Scientist: The target is the HTH-type transcriptional regulator SarZ from Bacilli, with this sequence: MDLNQYWTDIYYYLHYTHGEEKVTHQMIRIMQHIDKKERVGVRDIAHLLQISQNTASEHMKRLIQKGYVEKGRDPKDERKVVLSLTPNGKNILFHHTSLDEKKLEAVYTHLSKEEQAMIEAAFRRLSEEAKRCFSS

The starting design is a 68-residue minibinder: SMEDKLIRLMKESGAKSAFGFLDWLYKNKPKVAMQNADMTYPEIFKIWDKYMKIKKKEEEKNGGKKNN

Colleague: All structures and outcomes here come from computation rather than experiment.

Scientist: Is the Y26G variant predicted to be the better binder?

Colleague: No, predicted far worse. Tyr26, in the binder's second helix, lies against the target's His25, Arg29 and Leu49, and hydrogen-bonds to His25 and, through its backbone, Gln50. With glycine, no reliable binding pose emerges. Losing the ring probably empties that space, and glycine may also loosen the helix.

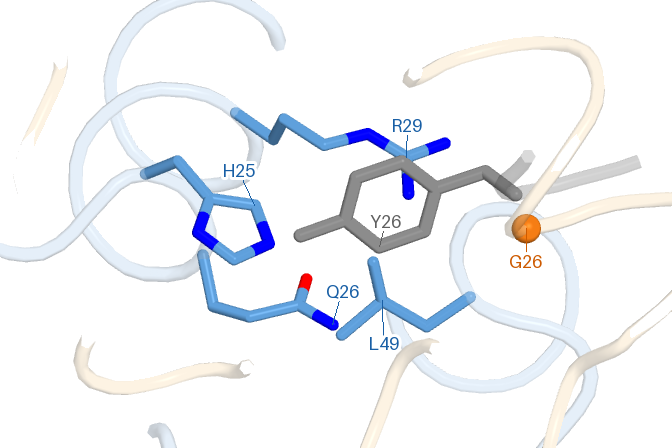
Y26G, with the old side chain in gray, the new residue in orange and the target's His25, Gln26, Arg29 and Leu49 in blue. These views use one predicted model apiece and draw its polar contacts as dashes; only those that persist from model to model count as bonds in the text.

Scientist: How does F45Y change binding?

Colleague: It erodes predicted binding, so the starting design remains the baseline. Phe45, in the binder's fourth helix, rests on the target's Thr8, Tyr11 and Tyr12. Tyrosine adds only a hydroxyl, yet the variant's placement becomes uncertain. Perhaps this patch accommodates a polar tip poorly.

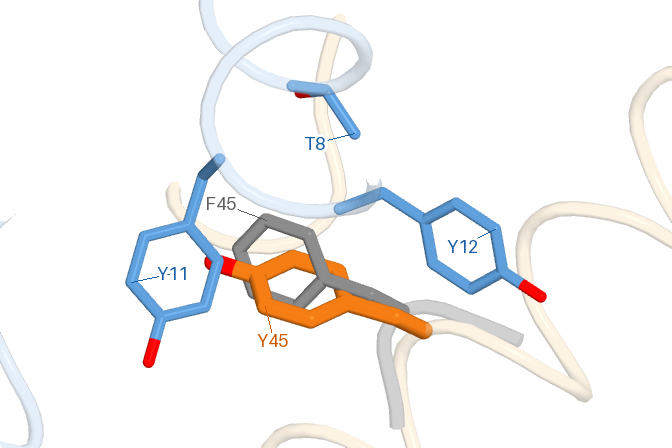
F45Y beside the target's Thr8, Tyr11 and Tyr12.

Scientist: How would D49F change engagement with the target?

Colleague: It greatly strengthens predicted engagement and becomes the baseline. Asp49, in the binder's fourth helix, has no lasting target contact, whereas phenylalanine reaches the target's Asp9 and Tyr12. The gain plausibly comes from extending the aromatic surface one turn beyond binder Phe45, while removing a negative charge near a target aspartate.

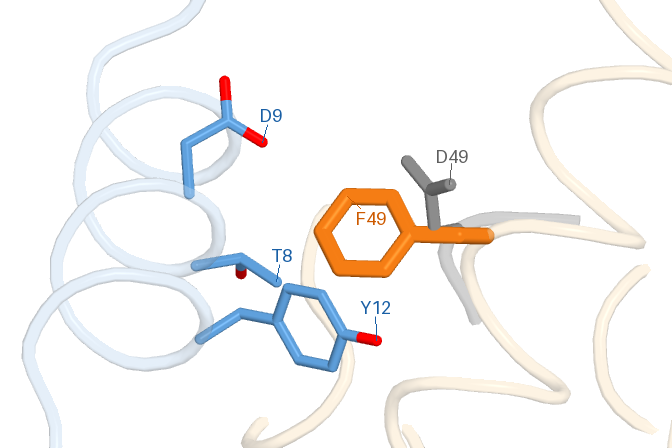
D49F with the target's Thr8, Asp9 and Tyr12.

Scientist: Is a variant combining Y26R and F49D predicted to bind better?

Colleague: No, predicted far worse, with no dependable pose. The binder gives up the ring against the target's Asp9 and Tyr12, along with the ring against His25, Gln26, Arg29 and Leu49. Restoring Asp49 undoes the earlier gain, and the binder's new arginine may also be repelled by the target's Arg29.

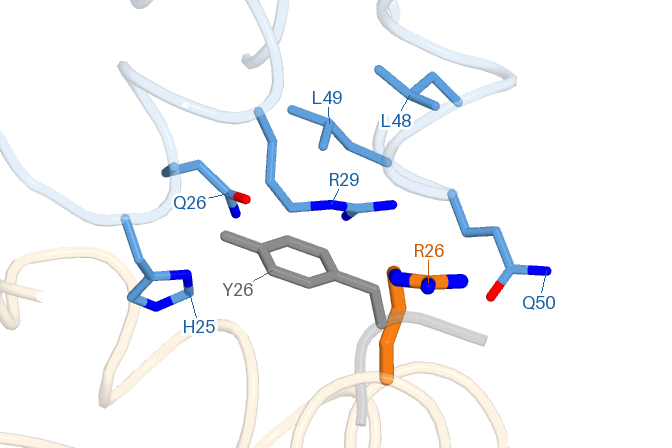
Y26R among the target's His25, Gln26, Arg29, Leu48, Leu49 and Gln50.

Scientist: What does Y26D do to binding?

Colleague: It sharply erodes predicted binding. An acid near the target's Arg29 might seem attractive, but the variant cannot be placed with confidence. Aspartate is short and a poor helix former, and it probably cannot replace the broad surface that the binder's Tyr26 offers.

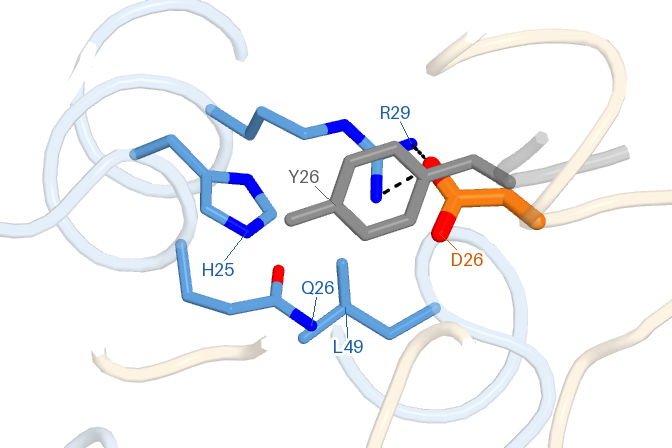
Y26D near the target's His25, Gln26, Arg29 and Leu49.

Scientist: How would A18L affect engagement?

Colleague: It greatly weakens predicted engagement. Ala18, early in the binder's second helix, only grazes the target's Thr8, and leucine does the same. The contacts don't explain the loss, though the larger side chain may be hard to accommodate.

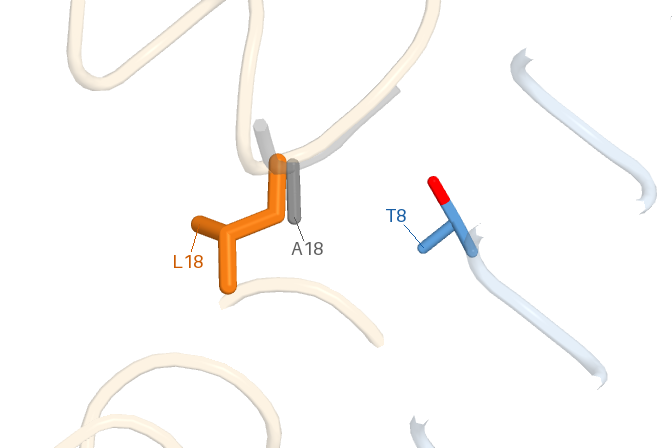
A18L next to the target's Thr8.

Scientist: Is Y41V predicted to make a better binder?

Colleague: No, predicted far worse. Tyr41, in the binder's fourth helix, spans the target's Tyr11, His25 and Ile28, linking separate target helices. The valine variant has no trustworthy pose. Its short, branched side chain is probably unable to bridge that distance.

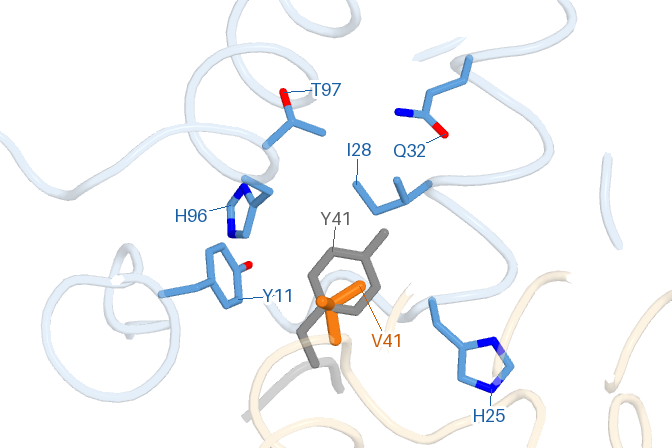
Y41V with target residues including Tyr11, His25 and Ile28.

Scientist: Explain briefly how A37H with F49S changes binding.

Colleague: The pair severely erodes predicted binding. In a binder loop, His37 keeps alanine's backbone hydrogen bond to the target's Thr24 and its contact with Gln26. Binder Ser49, however, loses the packing against the target's Asp9 and Tyr12, and binder Thr40 parts from the target's His18. The missing ring is a likely contributor, but neither edit is tested alone.

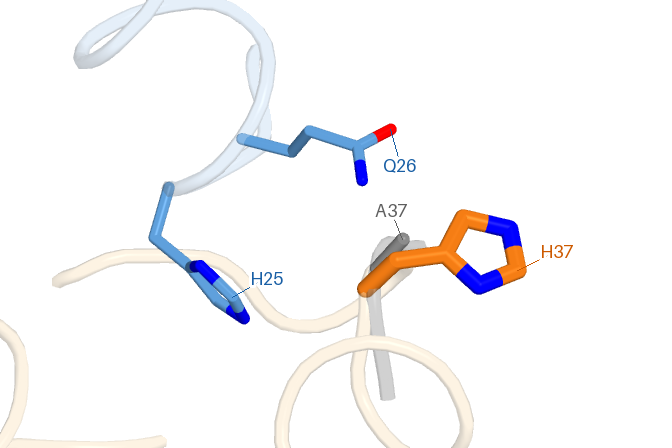
A37H beside the target's His25 and Gln26.

Scientist: How would Y26D together with F45D change engagement?

Colleague: It weakens predicted engagement drastically, leaving no convincing pose. The binder loses one ring from the target patch around His25 and another from Thr8, Tyr11 and Tyr12. Charged groups are generally costly to bury, but Y26D is already very damaging alone, so the share due to F45D is unclear.

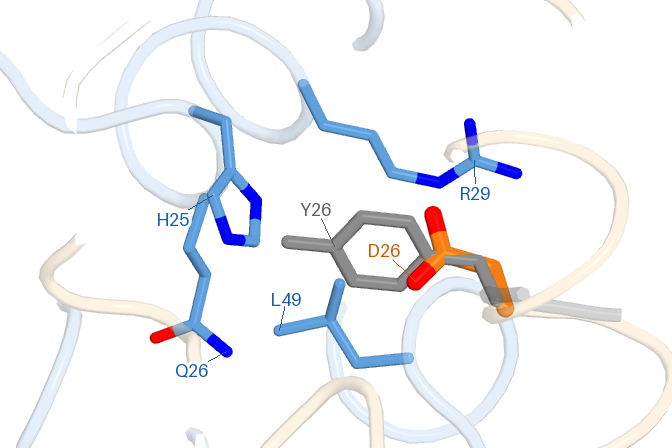
Y26D, with the variant laid onto the earlier design's pose, near the target's His25, Gln26, Arg29 and Leu49.

Scientist: Is the F45W variant predicted to be the better binder?

Colleague: No, predicted worse. Tryptophan still covers the target's Thr8, Tyr11 and Tyr12 and adds a hydrogen bond to the Thr8 backbone. The backbone of binder Ala18 also gains a bond to that threonine. These additions don't account for a decline; perhaps the bulkier ring fits less comfortably than phenylalanine.

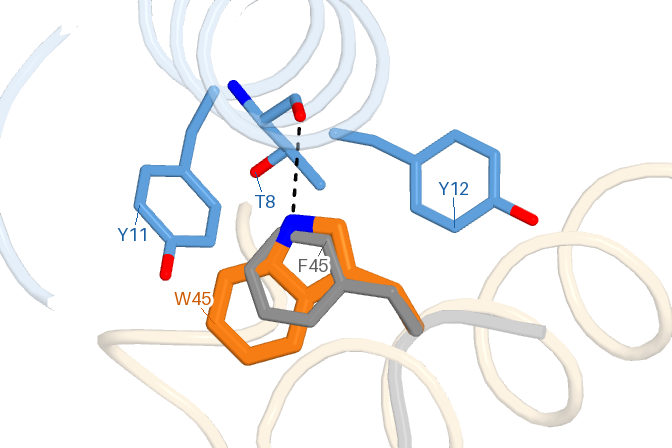
F45W with the target's Thr8, Tyr11 and Tyr12.

Scientist: How does Y26E change binding?

Colleague: It heavily erodes predicted binding. Glutamate reaches farther than aspartate and could in principle pair with the target's Arg29, but again the complex has no well-defined arrangement. The target surface around His25 and Leu49 seems to need a ring more than a complementary charge.

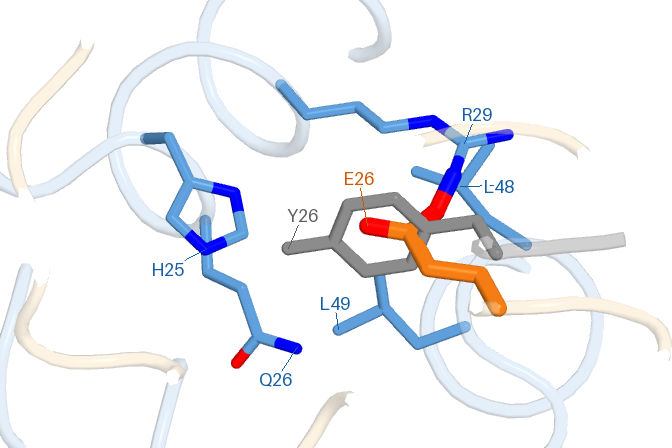
Y26E among the target's His25, Gln26, Arg29, Leu48 and Leu49.

Scientist: What would A18P do to engagement?

Colleague: It strengthens predicted engagement and joins D49F in the baseline. Where alanine only brushes the target's Thr8, proline settles against it. Proline is often tolerated at the start of a helix, and its compact ring may steady the backbone while fitting where leucine does not.

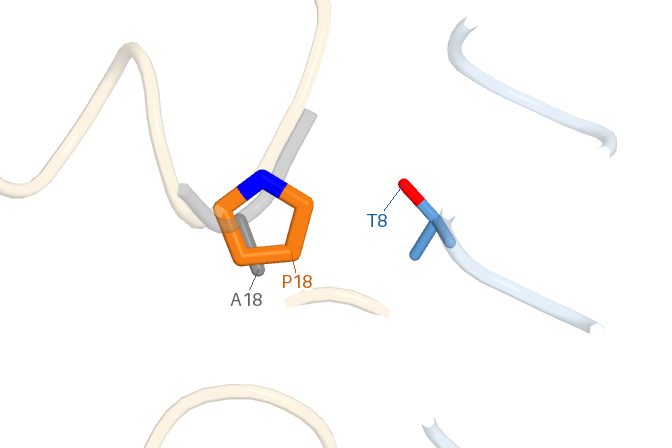
A18P next to the target's Thr8.

Scientist: Is N36L predicted to improve the binder?

Colleague: No, predicted far worse. Asn36, at the end of the binder's third helix, hydrogen-bonds through its backbone to the target's His25, and leucine keeps that bond. The contacts leave this unexplained. Asparagine may favor the backbone shape needed to enter the following loop.

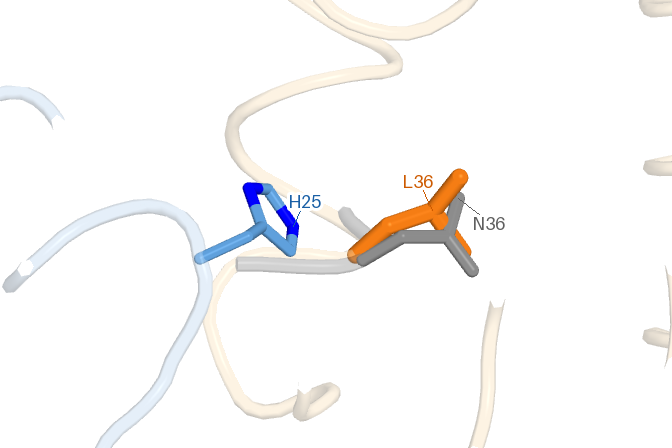
N36L beside the target's His25.

Scientist: How do Y26R and P30L together change binding?

Colleague: They erode predicted binding badly, and the pose becomes unreliable. Besides losing Tyr26, the binder loses Pro30, which leans on the target's Gln50 from the third helix. The result fits the other variants lacking a ring at binder position 26, so it says little about P30L itself.

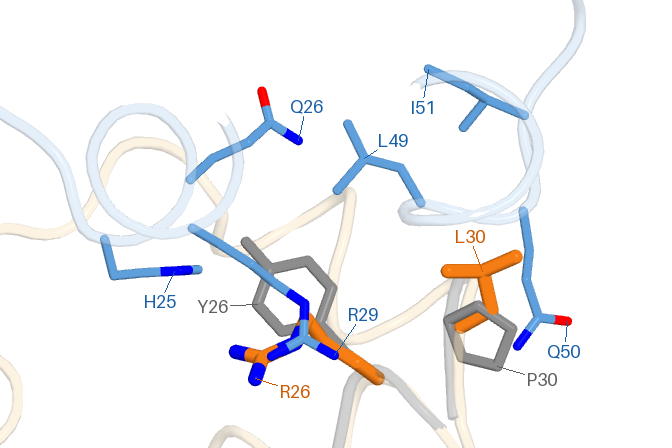
Y26R and P30L, laid onto the earlier design's pose, with the target's His25, Gln26, Arg29, Leu49, Gln50 and Ile51.

Scientist: How would Y26F with M34Q change engagement?

Colleague: The pair strengthens predicted engagement, and both edits enter the baseline. Binder Phe26 gives up the hydrogen bond to the target's His25, but lies against His25, Gln26, Arg29 and Leu49 and keeps its backbone bond to Gln50. In the binder's third helix, Met34 touches the target's Gln26 and Ile51; glutamine retains the Ile51 contact and hydrogen-bonds to Gln26 and His59. An amide may suit that polar patch, and the tyrosine hydroxyl looks dispensable here, but neither edit can be credited separately.

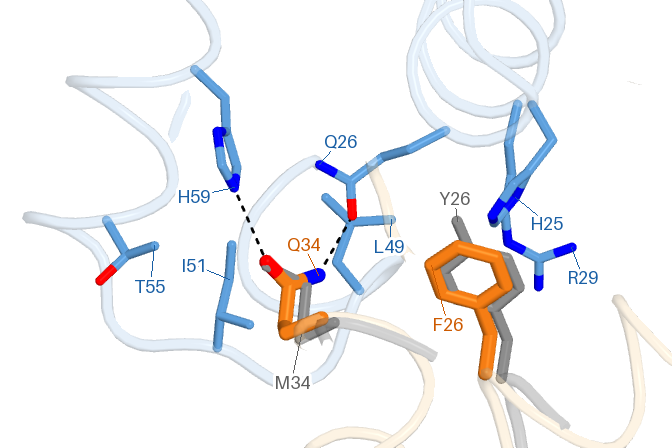
Y26F and M34Q with the target's His25, Gln26, Arg29, Leu49, Ile51, Thr55 and His59.

Scientist: On this baseline, is F45Y predicted to bind better?

Colleague: No, predicted worse again. This time tyrosine has a defined position, on the target's Thr8, Tyr11 and Tyr12 just like phenylalanine, but binder Phe19 loses touch with Tyr11. The hydroxyl may disturb the neighboring packing, which fits the idea that this site prefers a plain phenyl ring.

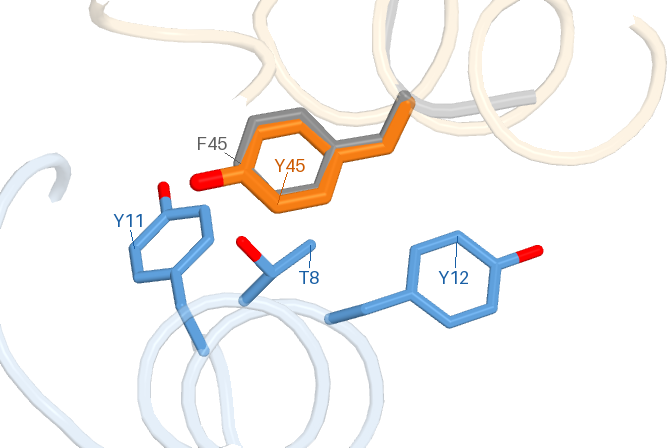
F45Y alongside the target's Thr8, Tyr11 and Tyr12.

Scientist: What does M39H do to binding?

Colleague: It leaves predicted binding about as is, so the baseline keeps Met39. This binder loop residue bonds to the target's His25 backbone to backbone, which histidine also does, probably explaining the tolerance. A salt bridge appears between binder Glu43 and target Lys22, without a clear benefit.

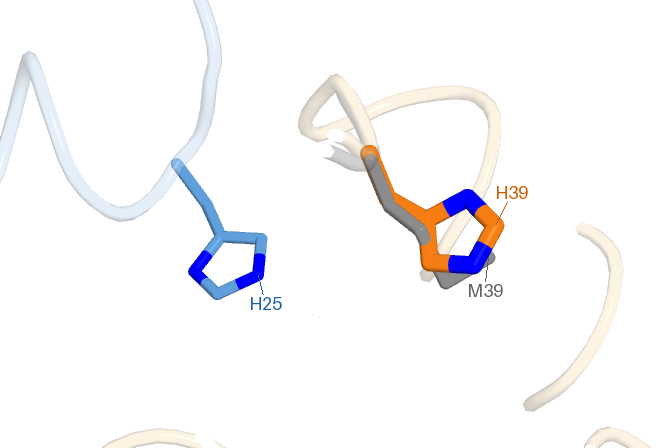
M39H near the target's His25.

Scientist: How would D23Y change engagement?

Colleague: It greatly weakens predicted engagement. Asp23, in the binder's second helix, forms a salt bridge with the target's Arg29, whereas tyrosine finds no stable partner on the target. Here the charge pairing appears to matter, and a larger aromatic surface does not replace it.

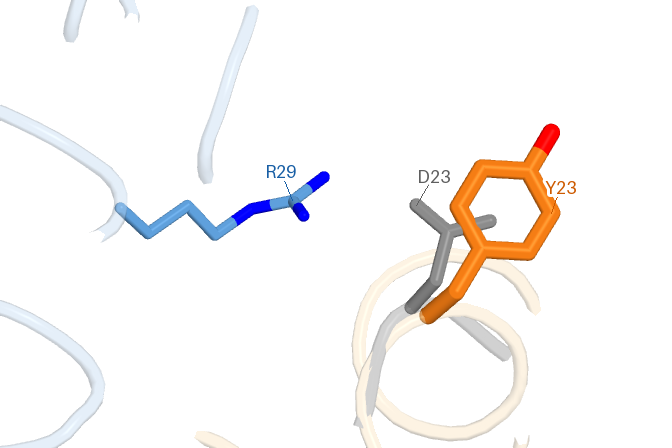
D23Y beside the target's Arg29.

Scientist: Which design comes out best overall?

Colleague: The one carrying A18P, Y26F, M34Q and D49F, which has a confidently modelled interface and is predicted to bind far better than the start. Its sequence is: SMEDKLIRLMKESGAKSPFGFLDWLFKNKPKVAQQNADMTYPEIFKIWFKYMKIKKKEEEKNGGKKNN

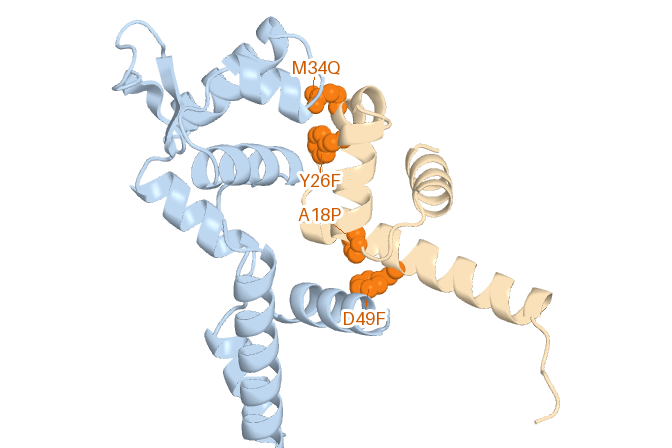
The whole final complex, with the target in pale blue, the binder in pale orange and side chains that differ from the start as orange spheres.

Scientist: What does this target want from a binder?

Colleague: The predictions favor aromatic rings across adjoining target patches. Binder Phe45 and Phe49 cover the helix bearing the target's Thr8, Tyr11 and Tyr12. Phenylalanine or tyrosine at binder position 26 covers the target's His25, Arg29 and Leu49, and binder Tyr41 bridges the two patches.

Around those rings, they favor a binder with compact Pro18 against target Thr8, acidic Asp23 opposite target Arg29, and Asn36 leading into the loop. Binder Gln34, facing the target's Gln26 and His59, is favored at least in company with Phe26. Binder position 39 works through its backbone and accepts methionine or histidine.

They disfavor glycine or charged residues at binder position 26, valine at 41, aspartate at 49, leucine at 18 or 36, and tyrosine at 23. At position 45, even tyrosine and tryptophan fall short of phenylalanine, which suggests that a close fit counts for more there than added bulk or hydrogen bonds.